# Substitutions in a nanobody against a phytocyanin domain-containing protein

The target was a phytocyanin domain-containing protein from lamiids.

Target sequence: MKMQNHQNLLIKFSLLLIIILHHESYAMQHLVGDSIWTIPPTNNFYTNWSSSQVFFPGDTLYFQFDPEFYNVMQVSRREYGYCTSNQAYKVFNDGPLNITLIESGVFYYMCNILNYCELGQKFSVTVLQNSSNNYVPPPSTSS

Starting nanobody, numbered sequentially: EVQLVESGGGLVQAGGSLRLSCVASGITIRDHVMAWYRQPPGNERDWVATIRGDKADYADSVKGRFTVSRDNAKNTLYLQMNSLEPEDTATYYCWDASERIWGQGTLVTVSS

The two are predicted to dock like this:
Amino acid sequence: MKMQNHQNLLIKFSLLLIIILHHESYAMQHLVGDSIWTIPPTNNFYTNWSSSQVFFPGDTLYFQFDPEFYNVMQVSRREYGYCTSNQAYKVFNDGPLNITLIESGVFYYMCNILNYCELGQKFSVTVLQNSSNNYVPPPSTSS
Amino acid sequence: EVQLVESGGGLVQAGGSLRLSCVASGITIRDHVMAWYRQPPGNERDWVATIRGDKADYADSVKGRFTVSRDNAKNTLYLQMNSLEPEDTATYYCWDASERIWGQGTLVTVSS
């Protein structure tokens, strides 16, 4: 790579920023279920999908669906277990839907239409604490 | 006893058409959420289409080529498949989501 004539002393910082700025924005978009958000073919379909993923803050969950058929509720662990949503934390009646995962923790999602949650249209997400291993050192790109 | 029985599968050349049927017995599917799934050889079942009432939704890969419909008088779900491609080769399954019942599947093979 050709040296950028001393991008001056700012190489230490500014860049990052730029390119970097979020070149290393490693936020992933996760297509929920790798398909549409629907009544799944088995009770553990979404749980298996979620377990096969790795989630960090900044990632998004993408729910592909027609809101004429489904919705998304973010609920407590208790309501997740009972498939109730009387005190849902968030209600999303529109789609397709992107939800950004803001902080680490375990979060619970379900569809509250009819008995779809009981039929397995629900899952939990374990969002890991962000890793400093994603650090990208200042570009020695100068080289 | 409750059954869903698919039929209409077979071998067809690319560009061809097939119509699959799913006859329900032991239940009435009139108000049920019904769907078609397909399982390509060596792969997982993939969603194809869903119907609830008169509303239908389709996977992007089949939109404009496939049409799901229901004849309540015959208690039968249909999947009209046009402009078939080799990638459509799969065992096709009827699914009654309201009763959580699968049919046995019907094989569709699309030759290039």

All structures and binding outcomes here were computed rather than measured.

## T50I/S98N

With T50I/S98N, predicted binding came out weaker than for the starting design, which remained the current lead. Binder Thr50 in CDR2 had rested against target Phe69, while Ser98 in CDR3 had no consistent partner. The variant could not be placed reliably on the target, and neither substitution could be blamed individually.

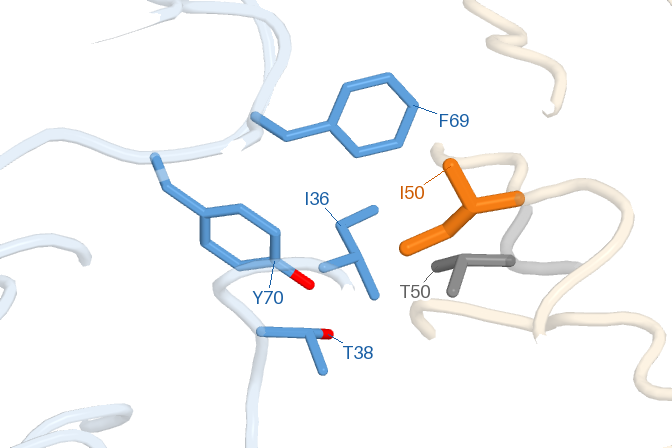
T50I near target Ile36, Phe69 and Tyr70, with the old side chain gray, the new one orange and target residues blue. Only one of the repeated predictions is pictured each time, with dashes for its possible hydrogen bonds; a bond that most other predictions lack is treated as absent in the text.

## V33L/D57T

For this binder, V33L/D57T helped predicted binding and gave a new lead. In CDR1, Val33 had touched target Ile39, whereas the longer leucine reached target Tyr70 and Tyr116. In CDR2, Asp57 had held a negative charge close to target Asp66. Threonine replaced that likely repulsion with a hydrogen bond and stayed against target Phe69. Both changes made chemical sense, but their contributions could not be separated.

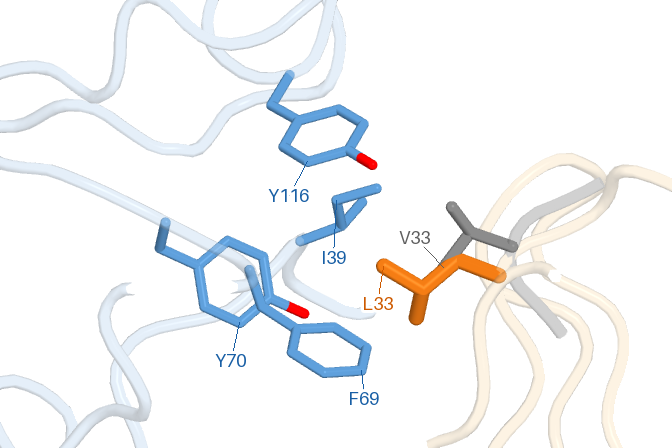
V33L with target Ile39, Tyr70 and Tyr116.

## L33F/R52Q/R100F

Modelled engagement of the target by the L33F/R52Q/R100F variant waned sharply, and no dependable complex emerged. In the current lead, CDR2 Arg52 hydrogen-bonded to target Tyr116 and the backbone of Glu68 and Phe69. CDR3 Arg100 did likewise with target Asn43 and the Leu119 backbone. Glutamine has less reach than arginine, and a phenylalanine side chain cannot donate such bonds. Extra bulk at binder position 33 may also have mattered.

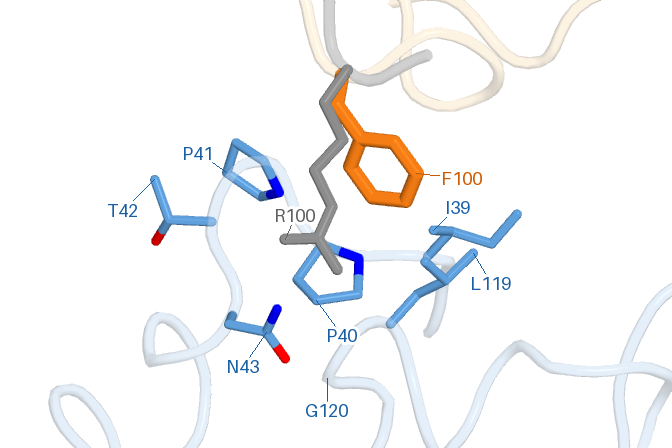
R100F with target Thr42, Asn43 and Leu119.

## T50I

The predicted consequence of T50I alone was strengthened binding, and it was carried forward. Both side chains lay against target Phe69, but isoleucine probably offered the ring a better nonpolar surface. The gain came even though binder Thr57 lost its hydrogen bond to target Asp66. The earlier setback with T50I had involved a different background and an accompanying S98N.

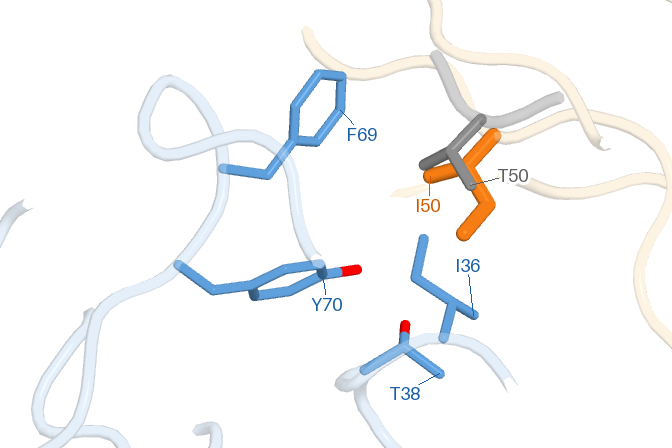
T50I with target Ile36, Thr38, Phe69 and Tyr70.

## R30S/S98N/E99G

With R30S/S98N/E99G, computed binding came out stronger, and all three substitutions joined the current lead. The contacts did not explain why. Binder positions 30 in CDR1 and 99 in CDR3 had no persistent partner before or after, and position 98 only grazed target Leu119 either way. Altered loop shape or charge distribution was a possibility.

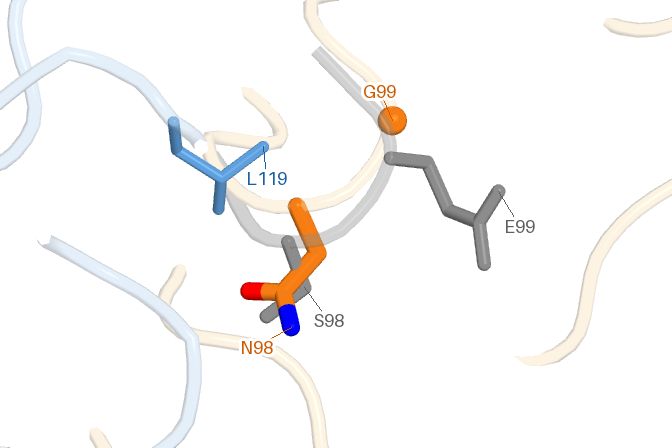
S98N/E99G with target Leu119.

## I50T

Reverting with I50T hindered predicted binding. Threonine still met target Phe69, and binder Thr57 regained its hydrogen bond to target Asp66, but framework Asp46 lost its bond to target Ser35. Having now been tested in both directions, position 50 appeared to favor the more hydrophobic isoleucine, which stayed.

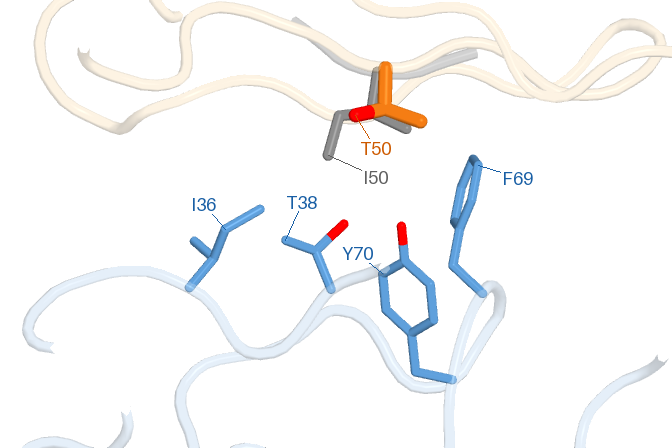
I50T with target Ile36, Phe69 and Tyr70.

## L33V/I50T/R100Q

Predicted engagement by the L33V/I50T/R100Q variant fell steeply, leaving no trustworthy binding mode. Binder Leu33 had been contacting target Ile39, Tyr70 and Tyr116, and binder Arg100 had been bonding to target Asn43 and the Leu119 backbone. Shortening both side chains plausibly compounded the penalty already seen for I50T.

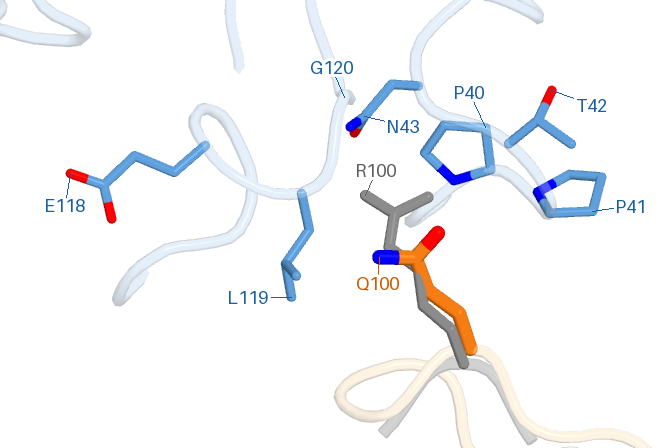
R100Q with target Asn43 and Leu119, the variant overlaid on the earlier design's pose.

## I51V

The consequence of I51V was essentially preserved binding in the prediction, so the current lead kept Ile51. Either residue at this CDR2 position only brushed target Phe69. Unlike its neighbors on both sides, it seemed to contribute little directly, which would explain why losing a methyl group went unnoticed.

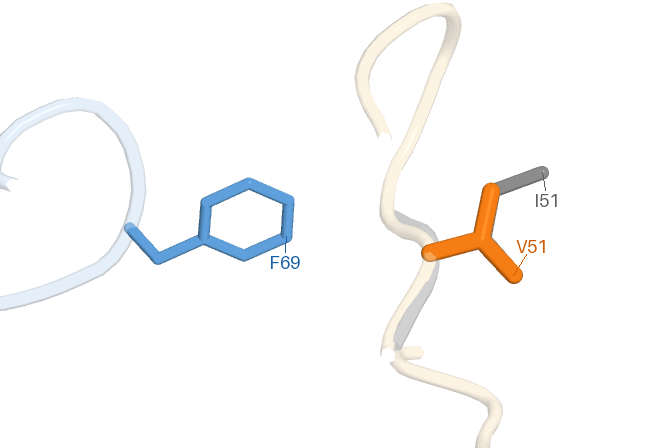
I51V with target Phe69.

## N98D

With N98D, modelled binding came out weaker than for the current lead. Asparagine and aspartate both made only marginal contact with target Leu119, so the contacts offered no explanation. Since the two are similar in shape, the added negative charge on CDR3 was a reasonable suspect.

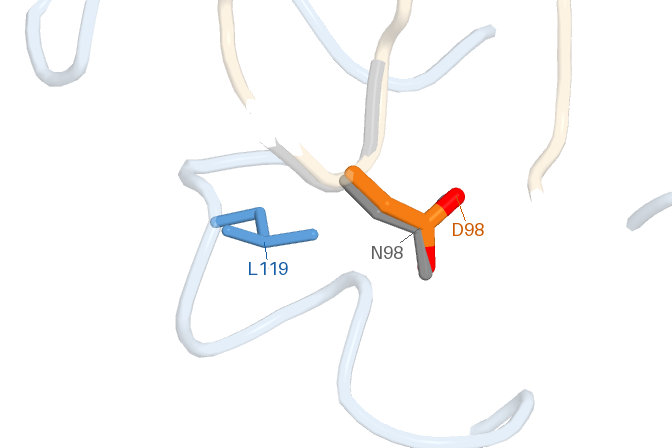
N98D with target Leu119.

## R52K/R100Y

For this binder, R52K/R100Y severely hindered predicted binding, and the variant found no well-defined position on the target. Lysine kept the charge of binder Arg52 but lacked its guanidinium group, which can bridge several acceptors such as the target's Glu68 and Phe69 backbone. Tyrosine was likewise a doubtful stand-in for binder Arg100 at target Asn43 and Leu119. Either change could have dominated.

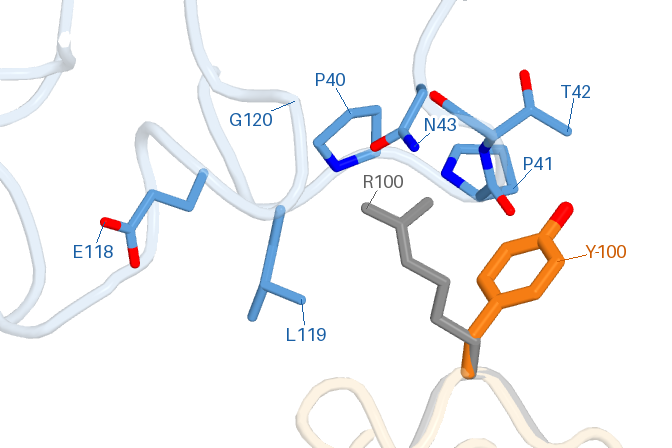
R100Y with target Asn43 and Leu119, the variant overlaid on the earlier design's pose.

## L33F/I50E/T57K

Computed engagement by the L33F/I50E/T57K variant dropped greatly, with no reliable complex to inspect. Judging from the old contacts, glutamate would have put a charge against target Phe69, and phenylalanine might have crowded target Tyr70 and Tyr116. Any attraction between the new lysine and target Asp66 did not rescue the combination.

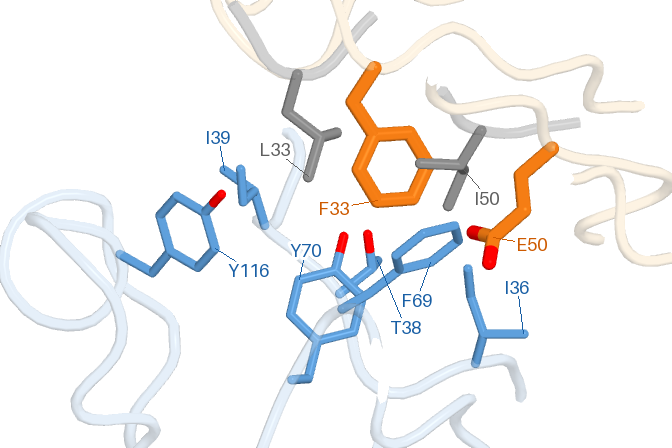
L33F/I50E with target Ile39, Phe69, Tyr70 and Tyr116.

## T57S

The expected consequence of T57S was binding at about the same level, and Thr57 was retained. Serine kept the contacts with target Asp66 and Phe69 and added a hydrogen bond to that aspartate, while binder Ile50 picked up target Tyr70. As with I50T, gaining this hydrogen bond did not make a better design overall.

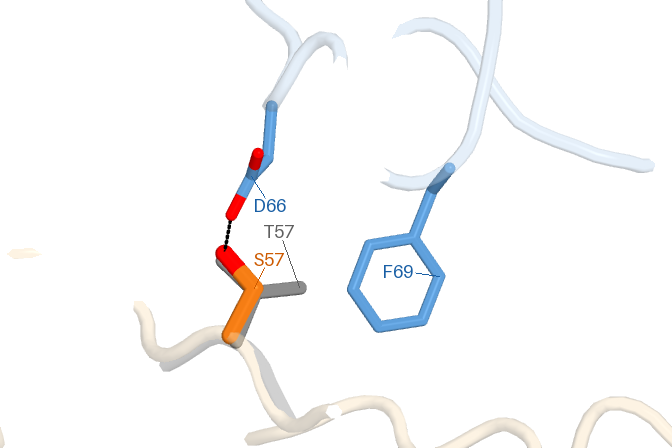
T57S with target Asp66 and Phe69.

## T57R

With T57R, predicted binding came out far weaker than for the current lead. Threonine had fitted against target Asp66 and Phe69, whereas the arginine variant could not be docked convincingly. A salt bridge to the aspartate looked plausible on paper, but the site probably lacked room for so long a side chain.

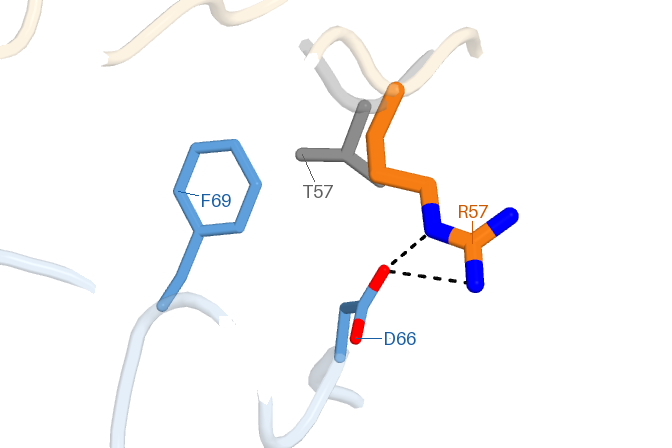
T57R with target Asp66 and Phe69.

## L33I/A56D/R100V

For this binder, L33I/A56D/R100V badly hindered modelled binding and left the complex uncertain. Valine could not reproduce the side-chain hydrogen bonds of binder Arg100. Isoleucine changed the branching beside target Ile39, Tyr70 and Tyr116, and aspartate added charge where CDR2 Ala56 had merely skimmed target Phe69. The loss could not be assigned to any one of them.

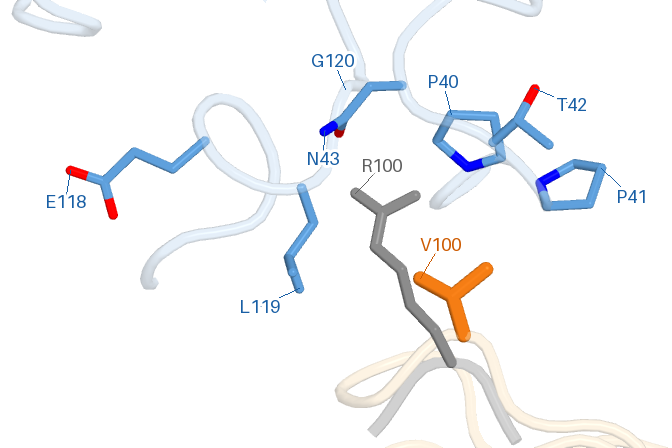
R100V with target Asn43 and Leu119, the variant overlaid on the earlier design's pose.

## R52S

Predicted engagement by the R52S variant waned. Serine still touched target Phe69, but the hydrogen bonds to target Tyr116 and the Glu68 and Phe69 backbone disappeared. A new contact between binder Lys55 and target Glu68 did not compensate. This variant isolated binder Arg52 and suggested that its reach and hydrogen bonding mattered.

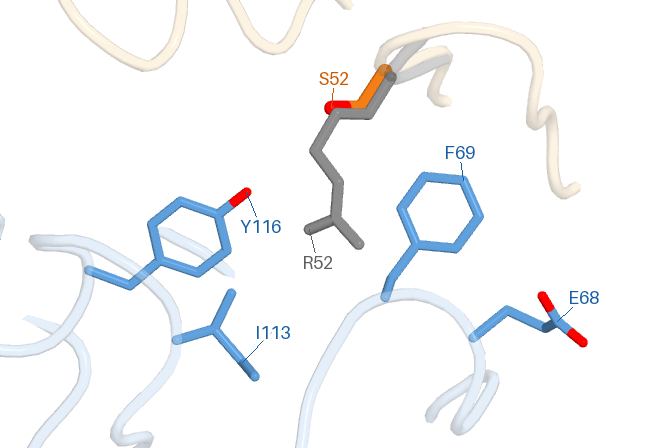
R52S with target Glu68, Phe69 and Tyr116.

## T57H

The computed consequence of T57H was weakened binding. Histidine stayed against target Asp66 and Phe69, and binder Ile50 and Lys55 even gained contacts with target Tyr70 and Glu68, respectively. The contacts therefore did not account for the decline. Taken with serine and arginine, the result suggested a preference for small residues here.

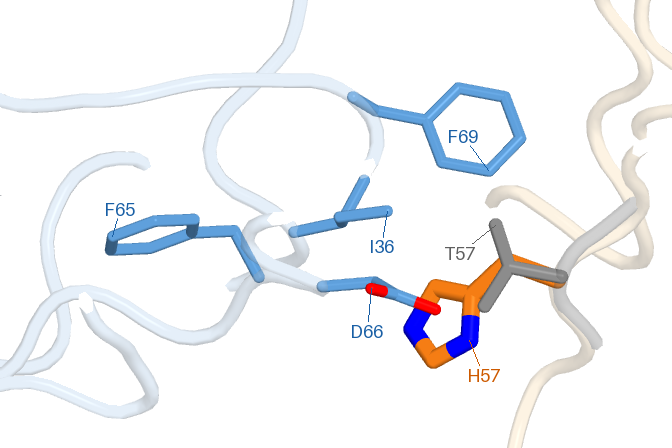
T57H with target Ile36, Phe65, Asp66 and Phe69.

## K55F/T57K/N98I

With K55F/T57K/N98I, predicted binding came out far weaker, without a credible bound arrangement. Binder Lys55 and Thr57 had both leaned on target Phe69, while binder Asn98 sat at the fringe near target Leu119. A long lysine at position 57 fitted the pattern of poorly tolerated bulk, although the other substitutions may have contributed.

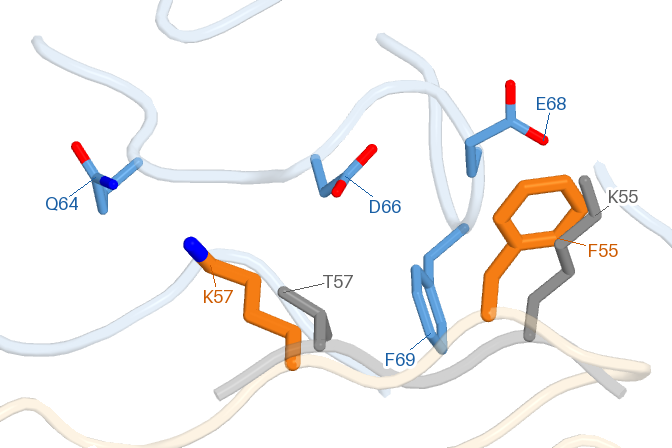
K55F/T57K with target Asp66, Glu68 and Phe69.

## L33V/I50T/T57D

Restoring the starting residues through L33V/I50T/T57D greatly hindered predicted binding. Binder Val33 scarcely reached target Ile39, Tyr70 and Tyr116, all of which leucine had contacted. Binder Thr50 remained on target Phe69, but Asp57 again faced the like charge of target Asp66. Binder Asp46 also lost its bond to target Ser35, while binder Lys55 gained contact with target Glu68. Looser packing and repulsion probably acted together.

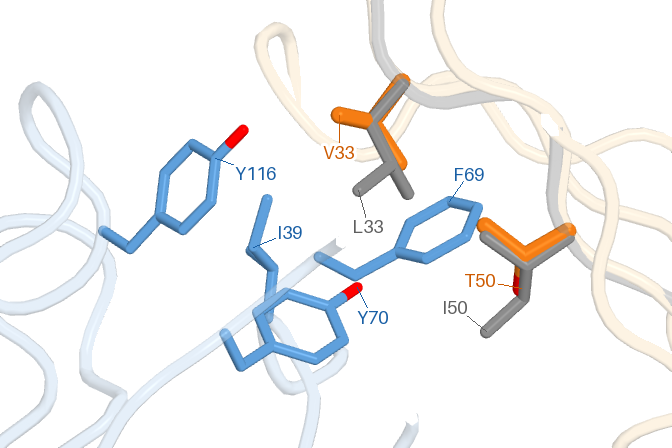
L33V/I50T with target Ile39, Phe69, Tyr70 and Tyr116, the old binder overlaid on the new pose.

## R30S/V33L/T50I/D57T/S98N/E99G

The best design overall carried these substitutions. It had a confidently modelled interface and was predicted to bind far better than the starting nanobody.

Final sequence: EVQLVESGGGLVQAGGSLRLSCVASGITISDHLMAWYRQPPGNERDWVAIIRGDKATYADSVKGRFTVSRDNAKNTLYLQMNSLEPEDTATYYCWDANGRIWGQGTLVTVSS

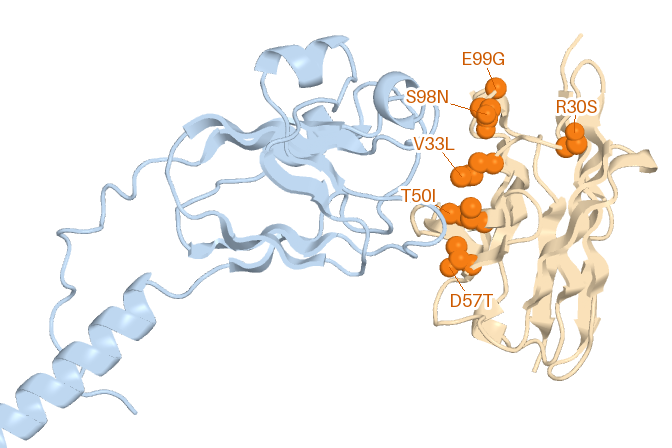
The final complex, with the target pale blue, the binder pale orange and side chains that differ from the start as orange spheres.

## What this target wants from a binder

The predictions favored aliphatic side chains against the target's aromatic patch: binder Leu33 on target Ile39, Tyr70 and Tyr116, and binder Ile50 on target Phe69. Beside target Asp66, they favored a small, neutral threonine or serine at binder position 57.

They also favored keeping binder Arg52 for hydrogen bonds to target Glu68, Phe69 and Tyr116. Binder Arg100 appeared similarly useful at target Asn43 and Leu119, although it was never changed alone. Binder Asp46, Trp47, Trp95 and Ala97 met target Ser35, Ile36, Pro41 and Ile39, respectively, but were never varied.

The predictions argued most directly against bulk at binder position 57, serine at 52, aspartate at 98 and a return to threonine at 50. Aspartate at 57, glutamate at 50 and replacements for Leu33 also looked worth avoiding, though that evidence came only from combined substitutions.